Q: The target is a DUF2185 domain-containing protein from Nocardioides bruguierae: MDEEHGAETDPRTDPRTGAGLGVSVSRRVHEGERPGYVVRDEPLGPHDSGWQLLVGDETPAELDDPFAIAVLPLAEVARRWPALAAVLRDGPLGGEWVRDAASGRYVPRPGEA

The starting binder is a 120-residue nanobody: QVQLVESGGGLVQAGGSLRLSCAASGSNYSINAMGWYRQAPGKQREVVATSSIFGLTNYADSVKGRFTISRDNDKNTVDLQMNNLKPEDTADYYCRASATRNYEPLEDYWGQGTQVTVSS

How does it sit on the target?

A: Every structure and every effect on binding here is a computational prediction, not a measurement. Residues are numbered sequentially along each chain, without an antibody scheme.

The binder's Ala33, Tyr37, Thr50, Arg96 and Ser98 gather around Phe67 in a target loop. In CDR2, Ile53 and Phe54 rest on target strand residue Val71. CDR3 reaches the target's helices, where the binder's Leu106 forms a backbone hydrogen bond to target Arg27. Each design is compared with the parent sequence, meaning the best one so far.

Q: What is the expected affinity change for R96L with T100W?

A: A decrease. In CDR3, Arg96 lay against target Phe67 and Thr100 against target His30. The variant cannot be placed reliably, so its contacts are unknown, and neither mutation can be blamed alone.

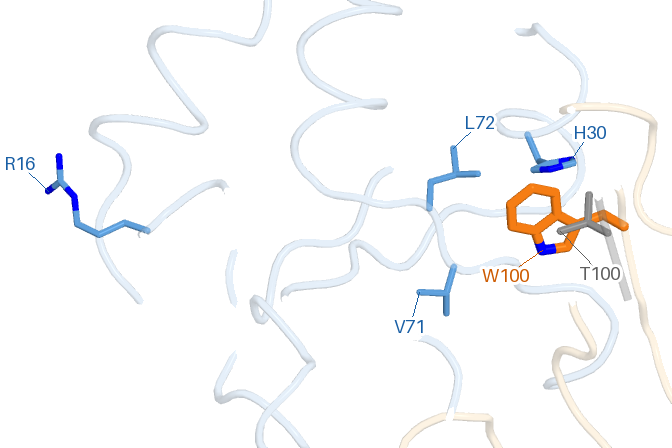
T100W is shown with the old side chain in gray, the new one in orange, and target Arg16, His30, Val71 and Leu72 in blue. The close-ups each come from a single predicted structure, whose polar contacts are dashed; the text follows the consensus of the predictions, so the two can differ.

Q: Does the nanobody bind better with R96F alone?

A: No, it is predicted to bind worse. An aromatic ring might seem a natural partner for target Phe67, but no dependable pose emerges. Arginine's flexible, charged side chain may fit here in a way the ring cannot.

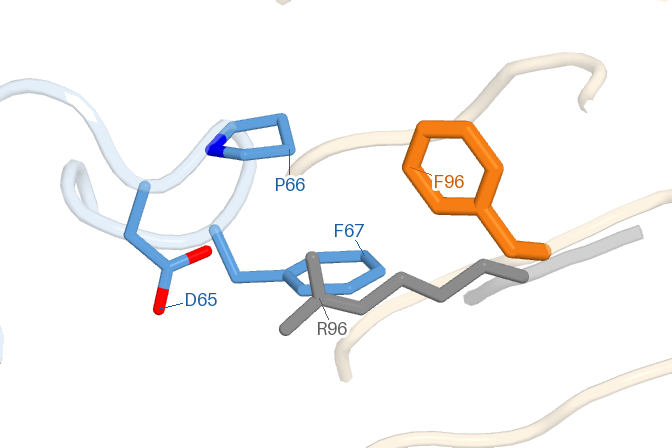
R96F is shown with target Asp65, Pro66 and Phe67.

Q: Is S52N with S98N an improvement over the parent sequence?

A: Yes, a large predicted improvement, and both mutations are carried forward. Binder Asn98 keeps serine's contact with target Phe67 and adds a hydrogen bond to its backbone, plausibly because the amide reaches farther. Position 52 in CDR2 has no consistent contact before or after, though its contribution cannot be excluded. Elsewhere, binder Asn32 meets target Ala70, while binder Ala33 leaves target Pro66.

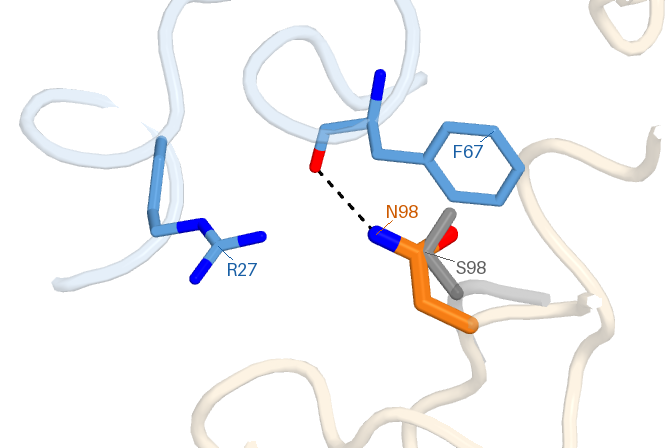
S98N is shown with target Arg27 and Phe67.

Q: How does E104Y affect binding strength?

A: Predicted binding strength decreases. Glutamate and tyrosine both only graze target His30 from this CDR3 position. Binder Asn32 loses its contact with target Ala70, but the local contacts offer no clear explanation.

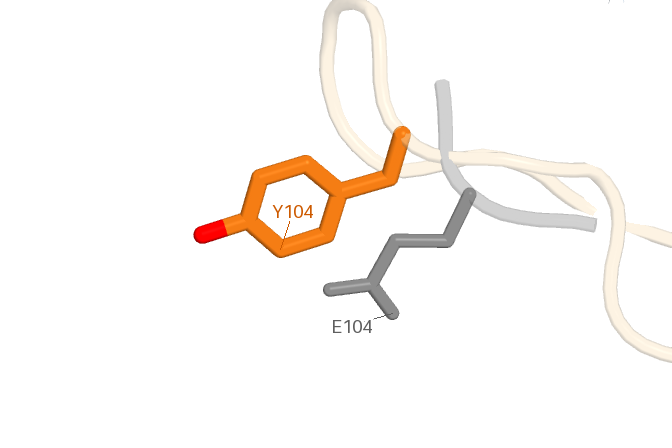
E104Y is shown with no target residue near enough to draw.

Q: Is I53S better, worse or a tie?

A: Worse, by prediction. Binder Ile53 rested on target Val71, whereas serine only brushes it and target Arg12. Losing that hydrophobic packing seems to outweigh new salt bridges from binder Arg96 and Asp108 to target Asp65 and Arg27, respectively.

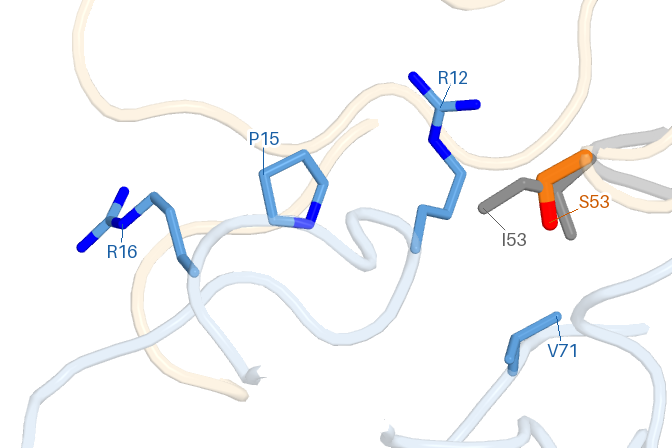
I53S is shown with target Arg12, Pro15, Arg16 and Val71.

Q: What affinity change is expected for R96P?

A: A large decrease. Proline still contacts target Phe67, but the pose shifts, and a new salt bridge from binder Asp108 to target Arg27 does not rescue it. Proline restricts the backbone and lacks an amide hydrogen, so it may distort the base of CDR3.

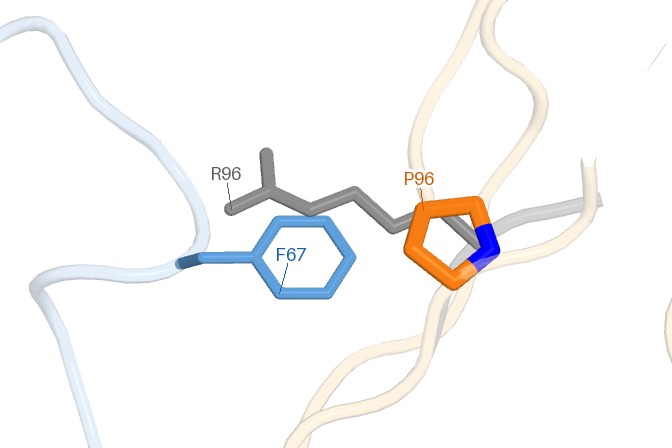
R96P is shown with target Phe67.

Q: Does the nanobody bind better with N58Y?

A: Yes, modelled binding is better, and this becomes the parent sequence. Asn58 in CDR2 had no regular partner, while tyrosine lies against target Pro66, a common pairing for an aromatic ring. The pose also shifts: binder Ala33 and Leu56 meet that proline, binder Leu106 regains its backbone hydrogen bond to target Arg27, and binder Asn32 leaves target Ala70. The benefit may come from this wider resettling.

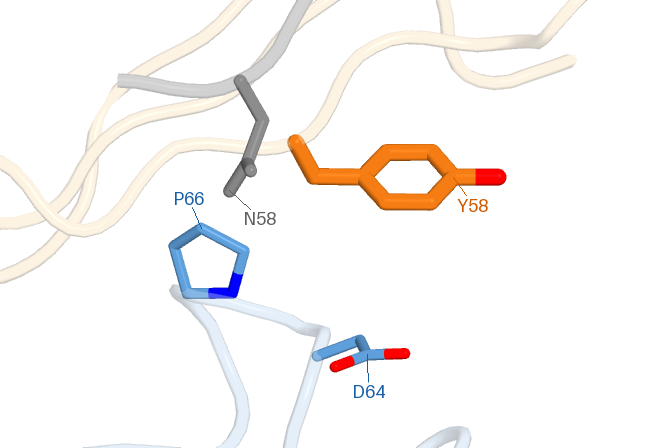
N58Y is shown with target Asp64 and Pro66.

Q: Does Y103L improve on the parent sequence?

A: No, it is predicted to be on par and is not kept. This CDR3 residue trades a contact with target Pro73 for one with target Glu76, suggesting that its ring is dispensable.

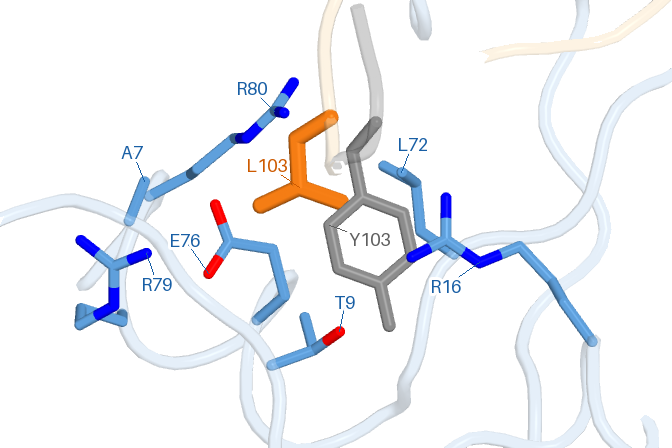
Y103L is shown with target residues including Leu72, Glu76 and Arg80.

Q: What do Y58V and D108N together do to binding strength?

A: Computed binding strength falls sharply. The binder gives up both the ring against target Pro66 and the negative charge that paired with target Arg27. Either loss could matter, and there is no trustworthy pose to inspect.

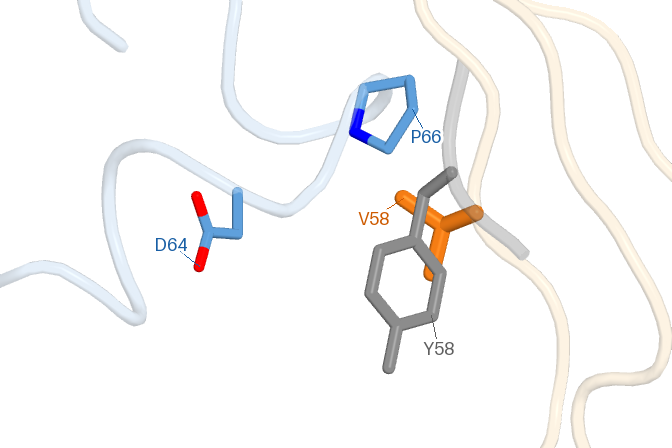
Y58V is shown with target Asp64 and Pro66.

Q: How does A33Y rate: better, worse or a tie?

A: Far worse in the prediction. Ala33 in CDR1 nestles against target Pro66 and Phe67, and with tyrosine the binder finds no convincing placement. The space probably suits a methyl group and cannot take a large ring.

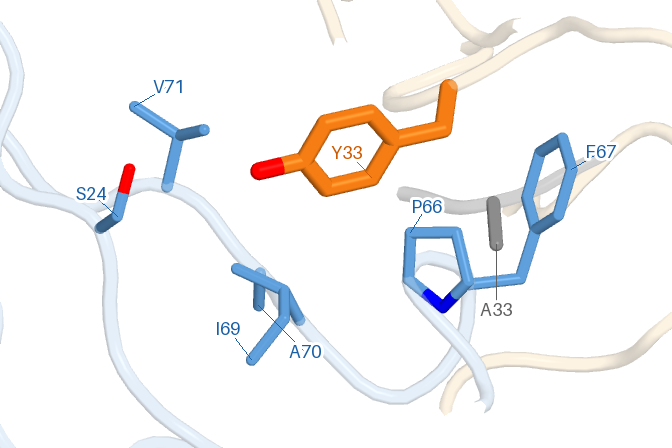
A33Y is shown with target residues including Pro66, Phe67 and Ile69.

Q: What is the expected affinity change for N32Y with I53F?

A: A large decrease. In the parent sequence, binder Asn32 hydrogen-bonds to the backbone of target Ile69, and binder Ile53 contacts target Val71. The variant docks differently. Its Tyr32 hydrogen-bonds to target Asp48, its Phe53 forms a backbone hydrogen bond to target Gln52, and both touch target Ser24 and Ile69. The added bulk may be incompatible with the earlier pose, and plentiful new contacts need not mean a better design.

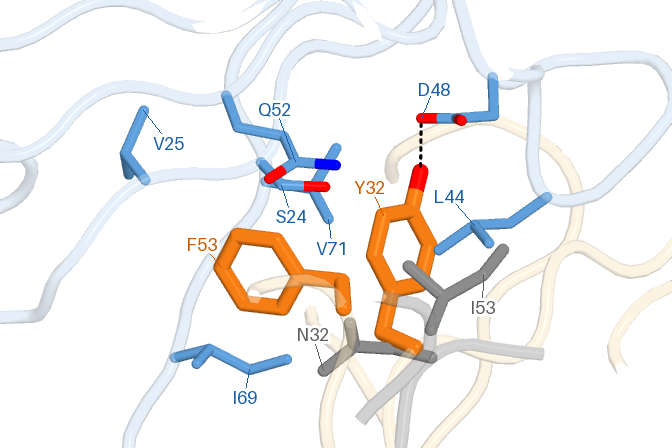
N32Y and I53F are shown with the old binder laid onto the new pose, near target residues including Ser24, Asp48, Gln52 and Ile69.

Q: Is binding better with S30M and R96W?

A: No, it is predicted to be much worse. Binder Ser30 only skimmed target Arg16, while binder Arg96 contacted target Phe67 close to the positive charge of target Arg27. Removing that repulsion might sound helpful, yet the variant has no reliable pose. This fits the other replacements of Arg96, although S30M may contribute.

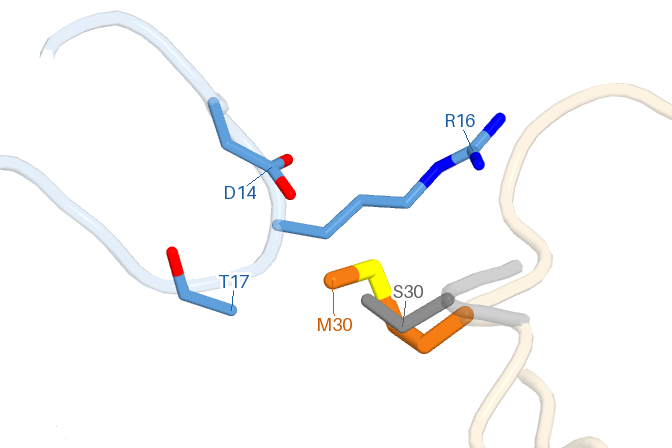
S30M is shown with the variant laid onto the earlier design's pose, near target Asp14, Arg16 and Thr17.

Q: Is F54L an improvement over the parent sequence?

A: Yes, a predicted improvement, and it is kept. In CDR2, leucine retains phenylalanine's contacts with target Gly22, His47, Asp48 and Val71, dropping the one with target Leu44. A smaller hydrophobic side chain may fit more comfortably, though the contacts alone do not explain the gain.

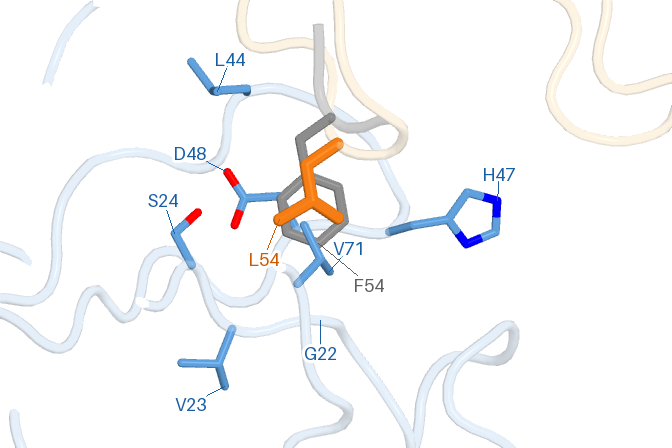
F54L is shown with target residues including Gly22, Leu44, His47, Asp48 and Val71.

Q: What is the impact of N32M on binding strength?

A: Predicted binding strength drops greatly. Methionine in CDR1 touches target Val71 but cannot reproduce asparagine's hydrogen bond to the backbone of target Ile69. Binder Tyr103 and Leu106 also lose backbone hydrogen bonds to target Arg80 and Arg27, respectively. The target's strand appears to favor a polar partner here.

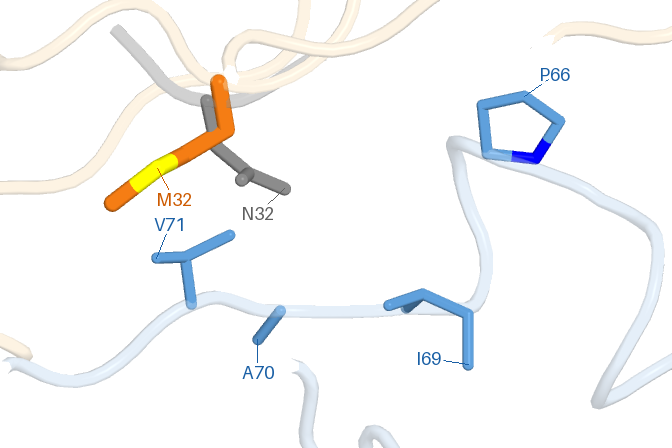
N32M is shown with target Pro66, Ile69, Ala70 and Val71.

Q: Is M34V with L106Y better, worse or a tie?

A: A predicted tie, so the parent sequence stays. Binder position 34 hardly reaches target Phe67 with either side chain. Binder Tyr106 keeps leucine's contact with target Ala70 and exchanges the backbone hydrogen bond to target Arg27 for a bond to the backbone of target Val71. Binder Arg96 also no longer sits near target Arg27. These changes may roughly cancel.

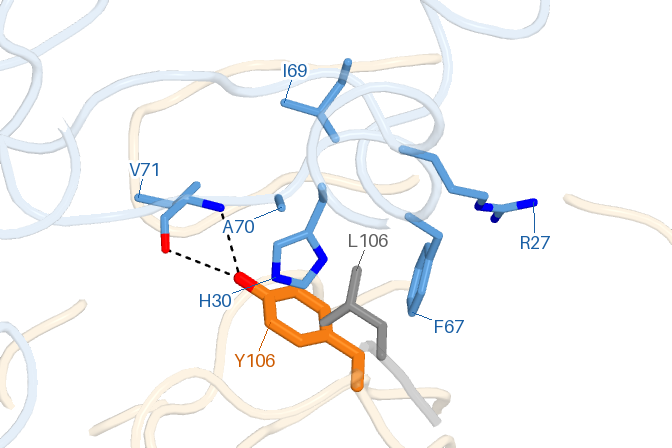
L106Y is shown with target residues including Arg27, Ala70 and Val71.

Q: How is affinity expected to change with N52I and I53V?

A: It decreases greatly. Binder Asn52 lightly touched target Pro66, Ile69 and Val71; isoleucine settles against Ile69, and binder Val53 still meets target Val71. However, the pose shifts, and binder Ala33 and Leu56 lose target Pro66. Contacts gained elsewhere apparently fail to compensate, and the two mutations' effects cannot be separated.

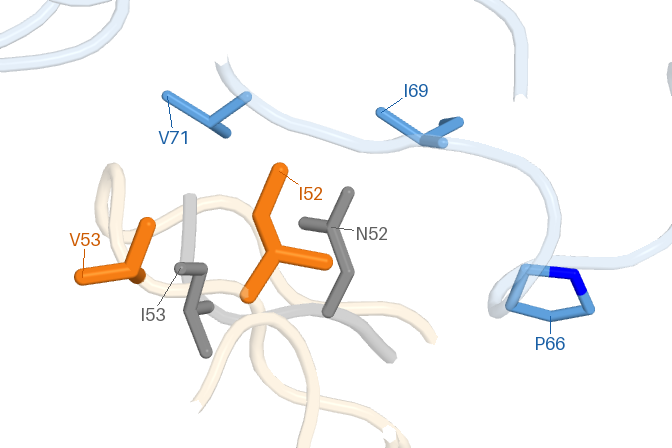
N52I and I53V are shown with target Pro66, Ile69 and Val71.

Q: Does the nanobody bind better with N32Q and T100M?

A: Yes, it is predicted to bind better, and both are kept. Binder Gln32 preserves an amide, now hydrogen-bonding to the target backbone at Val71 instead of Ile69. Binder Thr100 had no persistent contact in the parent sequence, whereas the longer, flexible methionine reaches target His30 and Leu72. Either mutation or both could supply the gain, which comes even though binder Tyr58 loses target Pro66.

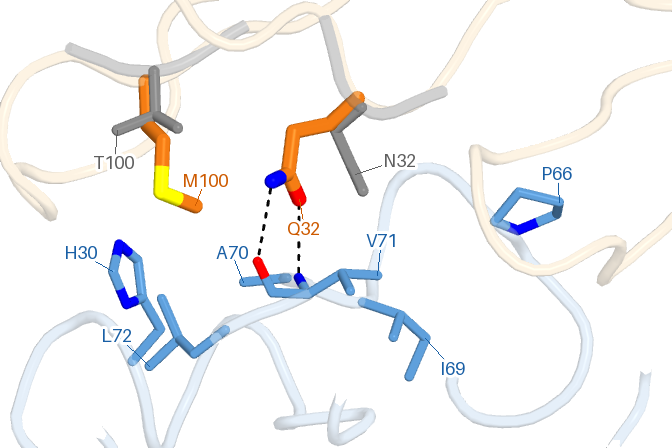
N32Q and T100M are shown with target residues including His30, Ile69, Val71 and Leu72.

Q: Which design is best overall?

A: The one carrying N32Q, S52N, F54L, N58Y, S98N and T100M: QVQLVESGGGLVQAGGSLRLSCAASGSNYSIQAMGWYRQAPGKQREVVATSNILGLTYYADSVKGRFTISRDNDKNTVDLQMNNLKPEDTADYYCRANAMRNYEPLEDYWGQGTQVTVSS

It is predicted to bind far better than the starting design, with a confidently modelled interface.

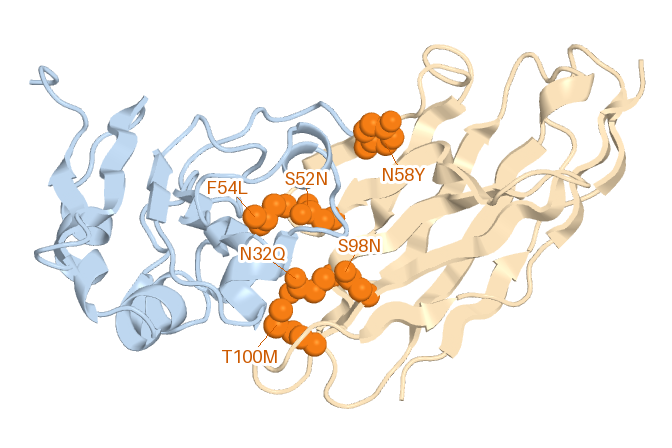
The final complex is shown with the target in pale blue, the binder in pale orange, and side chains that differ from the start as orange spheres.

Q: What does this target want from a binder?

A: The predictions favor a close fit around target Pro66 and Phe67, supplied by the binder's small Ala33 along with Thr50, Asn52, Leu56, Arg96 and Asn98. They also favor amides at binder positions 32 and 98 that hydrogen-bond to the target backbone, although Gln32 and Asn98 each arrived with another mutation.

Against target Val71, they prefer the aliphatic Ile53 and Leu54 of the binder. Tyrosine is favored at binder position 58, though its direct contact does not persist. On the helical side, binder Met100 reaches target His30, while binder Leu106 and the acidic Asp108 engage target Arg27. Binder positions 103 and 106 appear to tolerate either leucine or tyrosine.

The predictions argue against replacing binder Arg96, putting a bulky ring at 33, shrinking Ile53 to serine, exchanging the amide at 32 for methionine, or swapping Glu104 for tyrosine.